Nanobody substitutions against Methanohalophilus amino-acid N-acetyltransferase

Target sequence: MHLTQDITICQAAPDDRATIDSLLSTYFLDGEDLDTGDFLLARVDDKIVGTVAFVRDNIEELHSVAVHPSFRKKGIGALLVSSALDLSLSSAVYARTTATSFFRKSGFIEVILPSREELWDDCAYCEYLENCSQHVMVWRRE

Starting nanobody, numbered sequentially rather than by an antibody scheme: QVQLVETGGGLVQPGGSLRLSCTASGFTLGDYNPTWYRQAPGKQRELVAVISVRAGLTNYTDSVRGRFTISRDNTKNMVYLQMNSLKPEDTAVYYCNVRYLDSWGQGTQVTVSS

Predicted structure:
Amino acid sequence: MHLTQDITICQAAPDDRATIDSLLSTYFLDGEDLDTGDFLLARVDDKIVGTVAFVRDNIEELHSVAVHPSFRKKGIGALLVSSALDLSLSSAVYARTTATSFFRKSGFIEVILPSREELWDDCAYCEYLENCSQHVMVWRRE
Amino acid sequence: QVQLVETGGGLVQPGGSLRLSCTASGFTLGDYNPTWYRQAPGKQRELVAVISVRAGLTNYTDSVRGRFTISRDNTKNMVYLQMNSLKPEDTAVYYCNVRYLDSWGQGTQVTVSS
């Protein structure tokens, strides 16, 4: 039916936080410990249709990739991820995810880490550490 | 042939400012994500700032965020690094480059000392 949609990627502004939280909650994701400034947004006609959190501390990590249900299957998630990777200043970017096929298409490779708690404090205190359903994926700067 | 030329370095007192420039030839910077690197004596080269091919998206390492600004001029095939509030720990040779390029310029020396 429709012509091509122009998708723009931008940095989240403080006023975007409520919309980000609403989008995350659709997928039962919690961004409460993430700064609004860590989010990149995908917009179509000024509507926020997707987001990714890109934490840029000692370990660069992608969190909370969420795409509005009505805008899925249009490459928005992949565009968000690639846009975040364009900003990487590390040799590696990590993701802890159950969506391994999605991240693999974005150039991530699954890895087995002997001690996740050495990289992530939340894993150090997680009661499910030994049976965690999330996979560690890594994108490496070549 | 691919070439990267960094200019604008110098000796400056703490709190001072410098503007670095990077000119690329043999390829188009606008097709990539130009990145400033720096290497202090005895240390490995580290990434400092990146500007994405997507307009308006930049990132900085924590030690320079708020003090350094990366920018580009695609019509001149150039990228810049505005460095304000310089500190002695910013002393390094600064390089520009893009991902996948194995060729480096000579860099430009920045020295911050009282």
């Amino acid at each position: 039916m429709h012509l091509t949609q122009d998708i723009t990627i931008c940095q989240a502004a403080p006023d975007d936080r409520a919309t980000i939280d609403s989008l995350l909650s659709t997928y039962f994701l919690d961004g409460e410990d993430l700064d609004t400034g860590d989010f990149l947004l995908a917009r179509v006609d000024d509507k926020i249709v997707g987001t990714v959190a890109f934490v840029r501390d000692n370990i660069e990590e992608l969190h909370s990739v969420a795409v509005h249900p009505s805008f899925r299957k249009k490459g928005i998630g992949a565009l968000l991820v690639s846009s975040a990777l364009d900003l990487s200043l590390s040799s590696a970017v990590y993701a802890r995810t159950t969506a391994t096929s999605f991240f693999r298409k974005s150039g991530f490779i699954e890895v087995i880490l002997p001690s996740r708690e050495e990289l992530w404090d939340d894993c150090a205190y997680c009661e499910y550490l030994e049976n965690c359903s999330q996979h560690v994926m890594v994108w490496r700067r070549e | 042939q691919v070439q990267l030329v960094e200019t604008g370095g110098g000796l400056v007192q703490p709190g001072g400012s410098l503007r670095l420039s990077c000119t690329a030839s043999g390829f188009t910077l606008g097709d990539y994500n130009p990145t400033w690197y720096r290497q202090a004596p005895g240390k490995q080269r580290e990434l400092v700032a990146v500007i994405s091919v997507r307009a308006g998206l930049t990132n900085y390492t924590d030690s320079v965020r708020g003090r350094f600004t990366i920018s580009r001029d695609n019509t001149k095939n150039m990228v810049y690094l505005q460095m304000n509030s310089l500190k002695p720990e910013d002393t390094a040779v600064y390089y520009c480059n893009v991902r996948y390029l194995d060729s480096w310029g000579q860099g430009t020396q920045v020295t911050v000392s009282s």

All structures and outcomes described here are computed predictions that have not been verified by measurement.

Design 1. The starting binder receives p.Val50Leu/p.Leu57Val/p.Arg99Tyr. In CDR2, Val50 rests against target Leu87 and Leu89, and Leu57 against target Ile9, Cys10 and Leu87; in CDR3, Arg99 grazes target Trp139 and Glu142. Predicted target engagement is greatly reduced relative to the start. No reliable binding position emerges. Reshaping two hydrophobic contacts may spoil the fit, but no single substitution can be blamed.

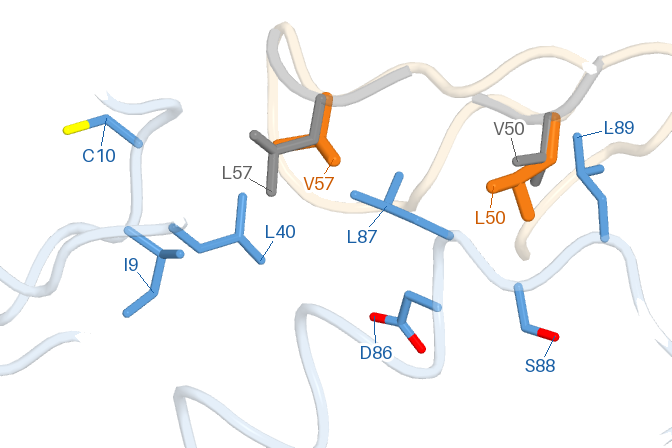
Substitutions p.Val50Leu/p.Leu57Val are overlaid on the earlier pose near target Ile9, Leu87 and Leu89, with old side chains gray, new ones orange and target residues blue. Each close-up shows one of several predicted models, with close polar atoms joined by dashes; the text counts only contacts that most of the models share.

Design 2. In CDR2, p.Asn59Ile replaces a residue that touches target Arg56, Leu87 and Leu89 and hydrogen-bonds to the Leu87 backbone. If tested, it should come out behind the starting design. The model cannot place this variant with confidence, plausibly because an isoleucine side chain cannot supply that bond.

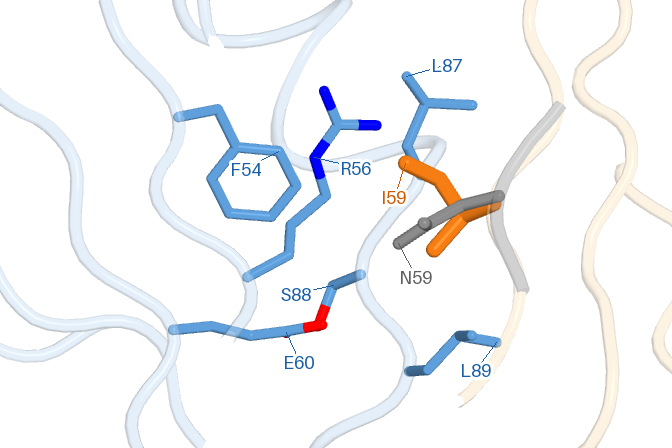
Substitution p.Asn59Ile is overlaid on the earlier pose near target Arg56, Leu87 and Leu89.

Design 3. The substitutions p.Pro34Leu/p.Ala55Tyr/p.Gly56Asn alter one CDR1 and two CDR2 residues, none in lasting contact with the target. The variant shows improved predicted binding and becomes the best design so far. Tyr55 lies against target Thr8 and Ile9 and hydrogen-bonds to the backbone of target Ile7, while Leu34 and Asn56 stay unengaged. Binder Leu57 gains target Leu40 and binder Thr58 forms a backbone hydrogen bond to target Gln11, although binder Arg54 loses target Ile9 and its bond to Ser83. Tyrosine's reach along the target strand is a likely contributor, though it is not tested alone.

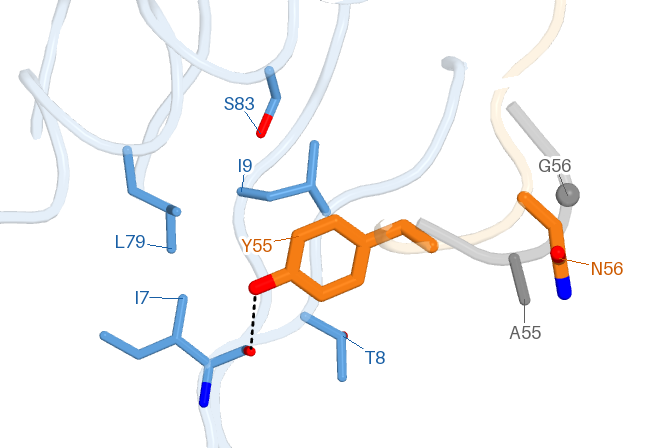
Substitutions p.Ala55Tyr/p.Gly56Asn appear with target Ile7, Thr8 and Ile9.

Design 4. Building on design 3, p.Asn33Ala/p.Leu57Pro/p.Arg99Met replaces CDR1 Asn33, which hydrogen-bonds to target Asp86; Leu57, which covers target Ile9, Cys10, Leu40 and Leu87; and Arg99, which touches target Arg141. The combination probably impairs binding severely. The binder docks differently, with Met99 against target Gln11, Asp38, Leu40, Arg56 and Leu87, and Ala33 and Pro57 making only glancing contact. Losing the leucine and the polar contact may undermine the original arrangement.

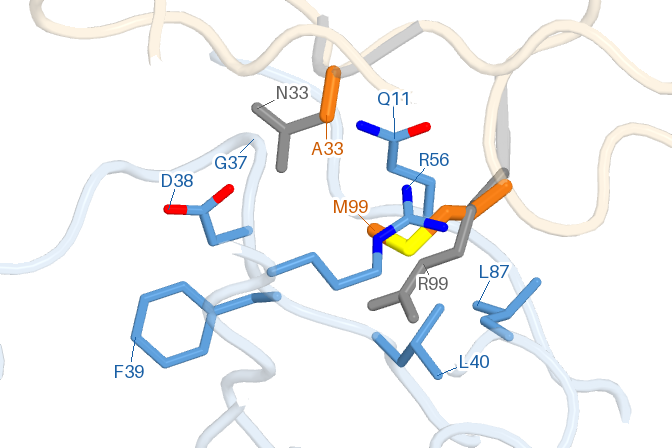
Substitutions p.Asn33Ala/p.Arg99Met appear near target Gln11, Asp38 and Arg56, with the old binder overlaid on the new pose.

Design 5. The set p.Asn33Gln/p.Tyr55Arg/p.Thr58Val changes residues that hydrogen-bond to target Asp86, Ile7 and Gln11, respectively. Its computed effect is a large drop in engagement relative to design 3. No dependable complex emerges. Arginine may be a poor replacement for a ring lying along the strand, but the other substitutions could also contribute.

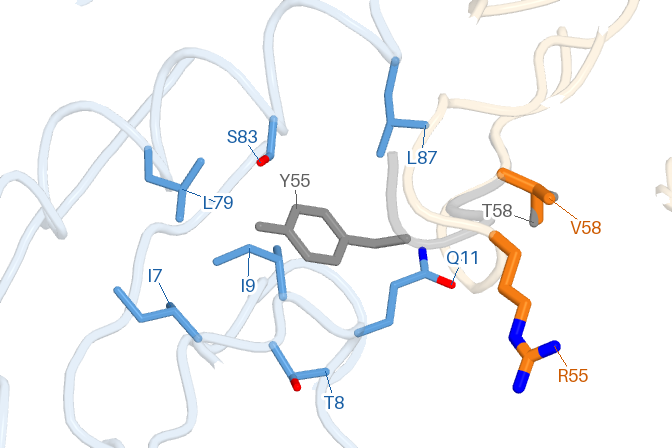
Substitutions p.Tyr55Arg/p.Thr58Val appear with target Ile7, Ile9 and Gln11.

Design 6. In CDR3, p.Arg99Asn removes a positive side chain lying against the likewise positive target Arg141. In a test, it should finish ahead of design 3, and it is carried forward. Asn99 has no persistent contact, but binder Tyr100 now touches target Arg141 and hydrogen-bonds to the backbone of target Asp86; binder Val50 loses target Leu89. Relief of repulsion, the recruited tyrosine, or both may explain the gain.

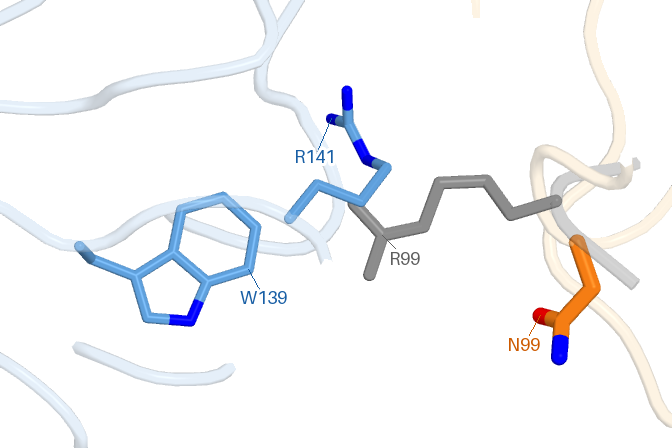
Substitution p.Arg99Asn appears with target Trp139 and Arg141.

Design 7. The substitution p.Leu57Ile moves the branch point of the side chain covering target Ile9, Cys10, Leu40 and Leu87. The variant shows far weaker modelled binding than design 6. Ile57 keeps the same partners, while binder Tyr100 loses its hydrogen bond and binder Val50 regains target Leu89. These shifts hardly explain so large a loss; leucine's exact shape may matter.

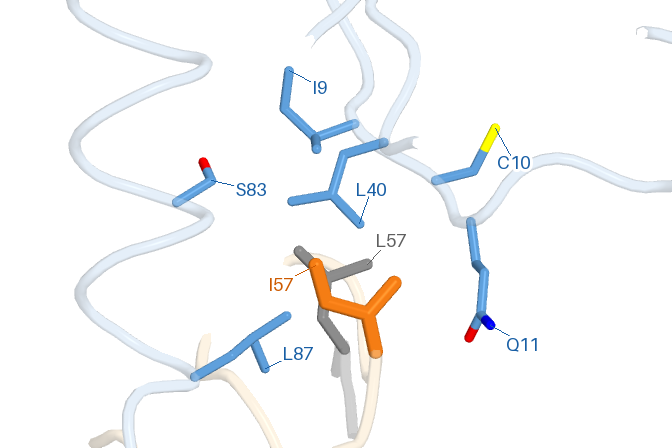
Substitution p.Leu57Ile appears with target Ile9, Cys10, Leu40 and Leu87.

Design 8. In CDR1, p.Thr28Ala trims a residue with no stable target contact. It probably makes little difference to binding, and design 6 remains the best so far. Alanine is equally unengaged, as expected outside the interface.

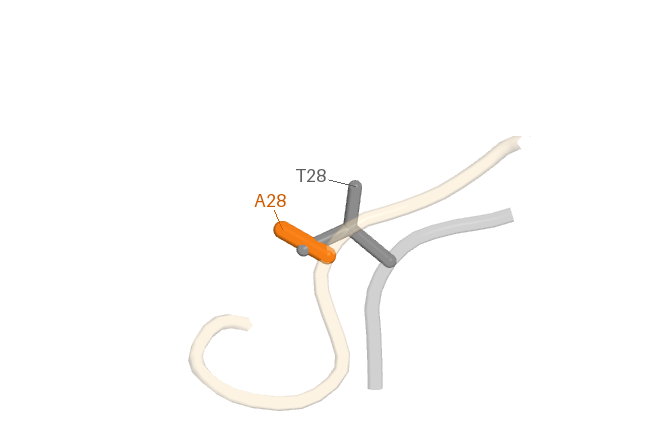
Substitution p.Thr28Ala appears with no target residue close enough to draw.

Design 9. With p.Thr58Arg/p.Asn99Arg/p.Tyr100Gly, the binder gives up Thr58, now only brushing target Gln11 and Leu87; the unengaged Asn99; and Tyr100, which contacts target Asp86 and Arg141. Predicted engagement improves over design 6, making this the best design so far. Arg58 makes a backbone hydrogen bond to target Gln11. The restored Arg99 bonds to the backbone of target Ser88 despite lying against Arg141 again, and Gly100 has no lasting contact. Glycine may let the loop position arginine more usefully, so the like charge seems tolerable in this setting.

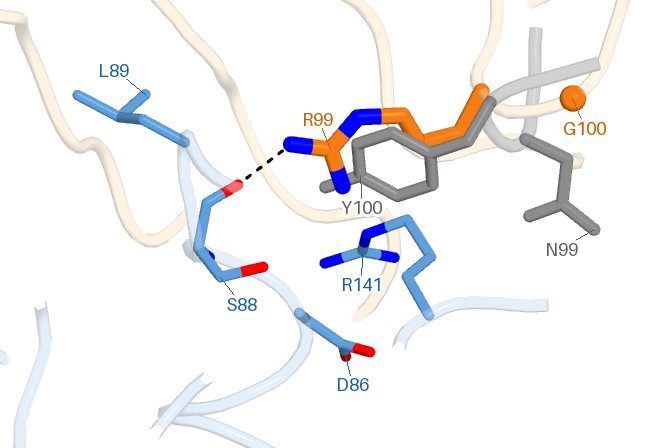
Substitutions p.Asn99Arg/p.Tyr100Gly appear with target Asp86, Ser88 and Arg141.

Design 10. The set p.Tyr55Ala/p.Arg58Thr/p.Gly100Asp replaces the ring on target Thr8 and Ile9, the residue bonded to target Gln11, and the unengaged glycine. If tested, it should fall far behind design 9. Ala55 only grazes target Ile9, Thr58 lacks the Gln11 bond, and binder Arg99 loses its bond to target Ser88. Renewed contacts from binder Val50 to target Leu89 and binder Arg54 to target Ser83 apparently cannot compensate.

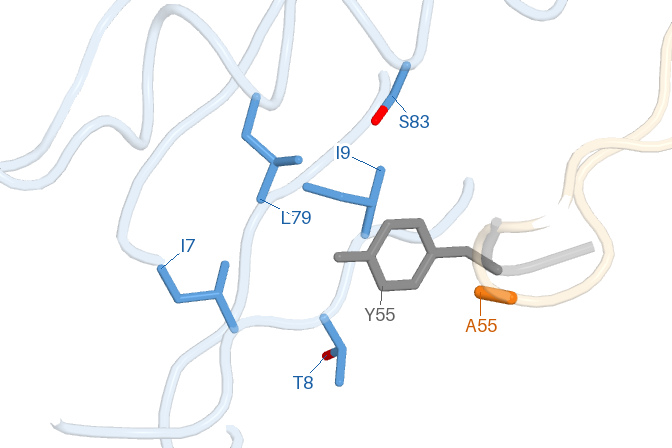
Substitution p.Tyr55Ala appears with target Ile7, Thr8 and Ile9.

Design 11. The substitution p.Thr28Ala returns, now on design 9, where Thr28 still has no regular target partner. The variant shows essentially unchanged predicted binding and is not retained. Ala28 gains no contact, and binder Arg54 loses a hydrogen bond to target Ser82, apparently at little cost.

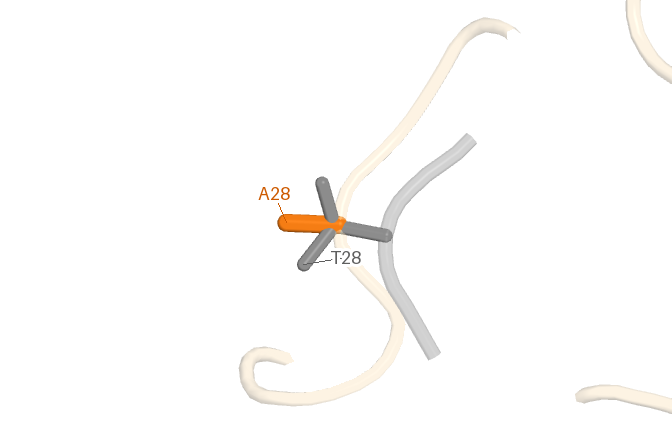
Substitution p.Thr28Ala is shown with no target residue nearby.

Design 12. In CDR2, p.Val50Ile enlarges a side chain resting on target Leu87. It probably leaves binding about the same, so design 9 stands. Ile50 keeps that contact, while binder Asn33 stops leaning on target Asp86. The position seems to accept either of these beta-branched hydrophobic residues.

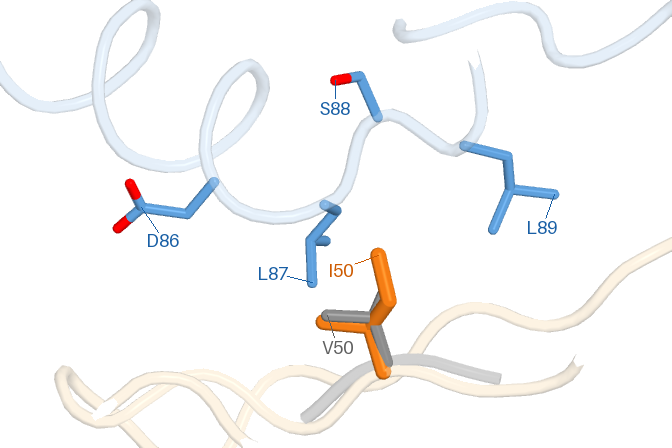
Substitution p.Val50Ile appears with target Asp86, Leu87 and Leu89.

Design 13. The CDR2 set p.Ser52Thr/p.Val53Lys/p.Tyr55Ser changes Ser52, which skims target Asp86 and Leu87; the unengaged Val53; and Tyr55, which spans target Ile7 to Ile9. Modelled engagement is reduced relative to design 9. Thr52 sits more fully against its partners and Lys53 brushes target Asp86, but Ser55 retains only target Ile9. Losing tyrosine's reach may outweigh the added helix contact.

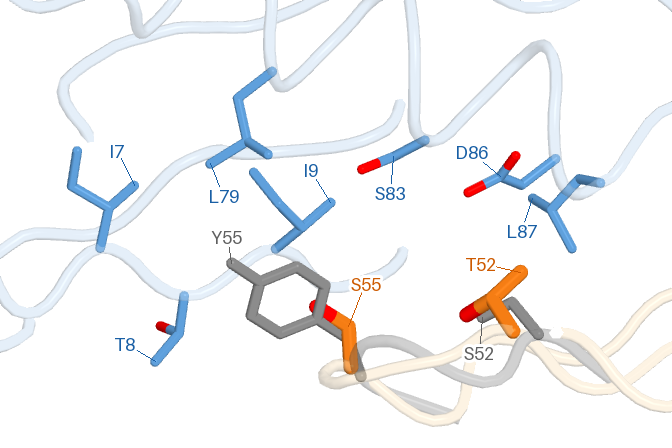
Substitutions p.Ser52Thr/p.Tyr55Ser appear with target Ile7, Ile9, Asp86 and Leu87.

Design 14. The set p.Arg58Thr/p.Arg99Tyr/p.Gly100Asp replaces the arginines bonded to target Gln11 and Ser88, along with the unengaged glycine. A test should place it behind design 9. Thr58 and Tyr99 preserve both bonds, and Tyr99 touches target Arg141 without repulsion, but binder Leu57 loses contact with target Gln11. The contacts do not clearly explain the decline; a stiffer loop or more negative charge might.

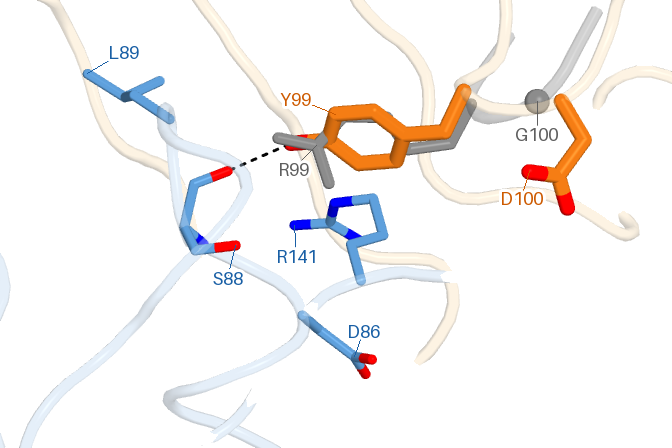
Substitutions p.Arg99Tyr/p.Gly100Asp appear with target Asp86, Ser88 and Arg141.

Design 15. In p.Ser52Asp/p.Arg58Glu/p.Asn59Phe, the outgoing serine skims target Asp86 and Leu87, the arginine bonds to target Gln11, and the asparagine bonds to the backbone of target Leu87. The variant shows sharply reduced predicted binding compared with design 9. Its placement is uncertain. An acid near target Asp86 and loss of the binder's amide are both plausible causes.

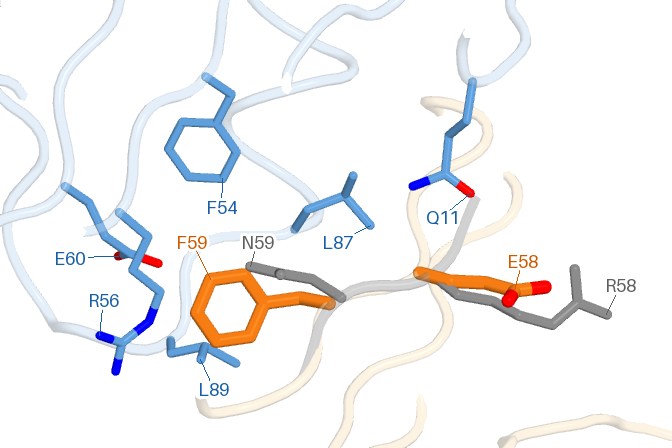
Substitutions p.Arg58Glu/p.Asn59Phe are overlaid on the earlier pose near target Gln11, Arg56 and Leu87.

Design 16. Alone, p.Ser52Arg puts a long, positive side chain where serine lightly touches target Asp86 and Leu87. It probably weakens binding greatly relative to design 9. The model finds no convincing complex despite the nearby opposite charge, which suggests too little room for arginine.

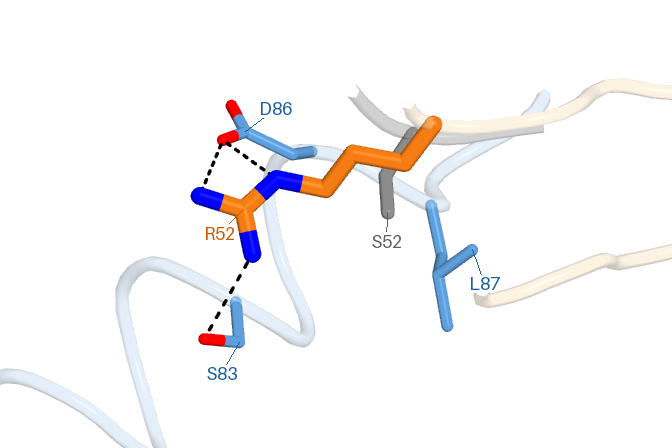
Substitution p.Ser52Arg appears with target Ser83, Asp86 and Leu87.

Design 17. The set p.Tyr55Val/p.Arg58Lys/p.Arg99Asn changes residues hydrogen-bonded to target Ile7, Gln11 and Ser88, respectively. Expected engagement is far below that of design 9. No contacts can be assigned reliably. Valine lacks tyrosine's reach and hydroxyl, and the earlier benefit of Asn99 may have depended on binder Tyr100, which is absent here.

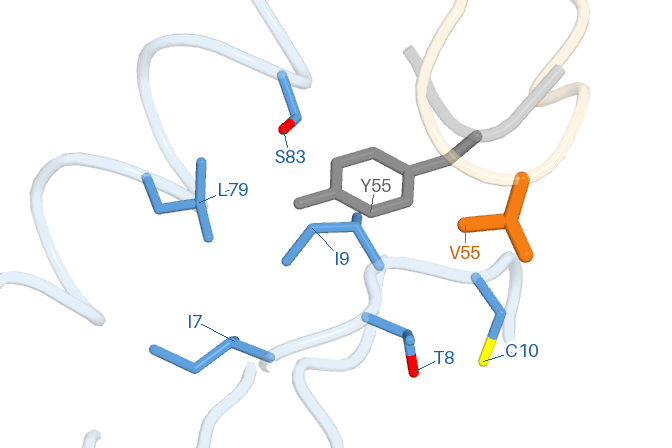
Substitution p.Tyr55Val appears with target Ile7, Thr8 and Ile9.

Design 18. The substitution p.Asn59Asp puts an acid in place of the amide that touches target Leu87 and Leu89 and bonds to the Leu87 backbone. If tested, it should trail design 9 by a wide margin. Asp59 trades those contacts for a salt bridge with target Arg56. Like isoleucine and phenylalanine here, its side chain cannot donate a hydrogen bond to a backbone carbonyl, which may explain the loss.

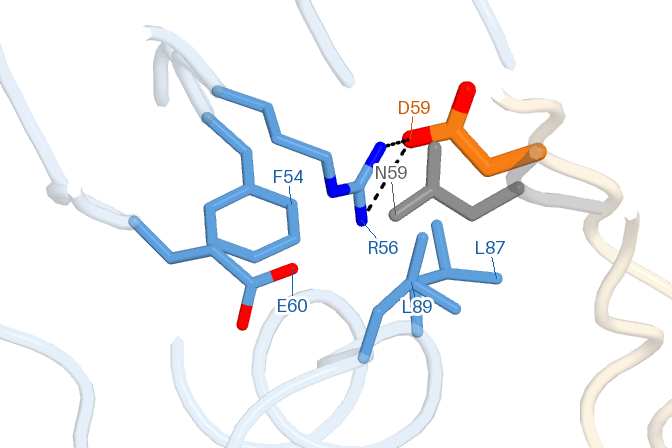
Substitution p.Asn59Asp appears with target Arg56, Leu87 and Leu89.

Design 9 is the best overall and is predicted to bind far better than the start. It carries p.Pro34Leu/p.Ala55Tyr/p.Gly56Asn/p.Thr58Arg/p.Tyr100Gly, and its interface is modelled with confidence.

Final sequence: QVQLVETGGGLVQPGGSLRLSCTASGFTLGDYNLTWYRQAPGKQRELVAVISVRYNLRNYTDSVRGRFTISRDNTKNMVYLQMNSLKPEDTAVYYCNVRGLDSWGQGTQVTVSS

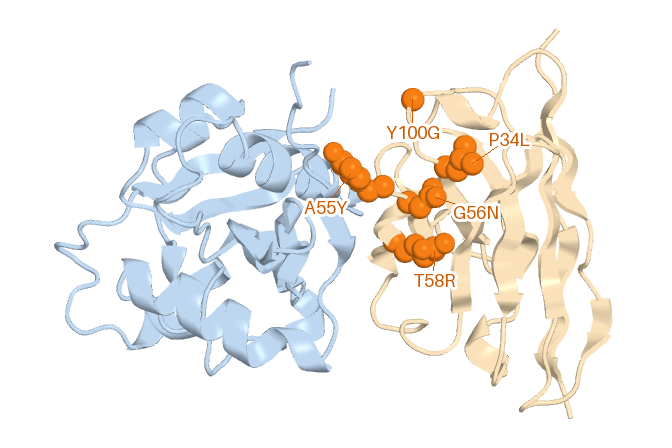
The whole final complex shows the target in pale blue, the binder in pale orange and side chains differing from the start as orange spheres.

The predictions favor a CDR2 that spans the target's Thr8 to Gln11 strand and the helix bearing Leu87. On the binder, they favor tyrosine at 55 for the strand, leucine specifically at 57 for the hydrophobic patch, asparagine at 59 for the backbone bond, and valine or isoleucine at 50. In support, framework Leu47 touches target Leu89, binder Asn33 and Arg54 meet target Asp86, the latter through a salt bridge, and binder Arg58 makes a backbone bond to target Gln11. In CDR3, preferences appear coupled: Asn99 with Tyr100, or Arg99 with Gly100 alongside Arg58. The predictions disfavor isoleucine at 57, arginine at 52, and isoleucine or aspartate at 59, even when a salt bridge forms. Every combination that removes Tyr55 also fares worse in the model.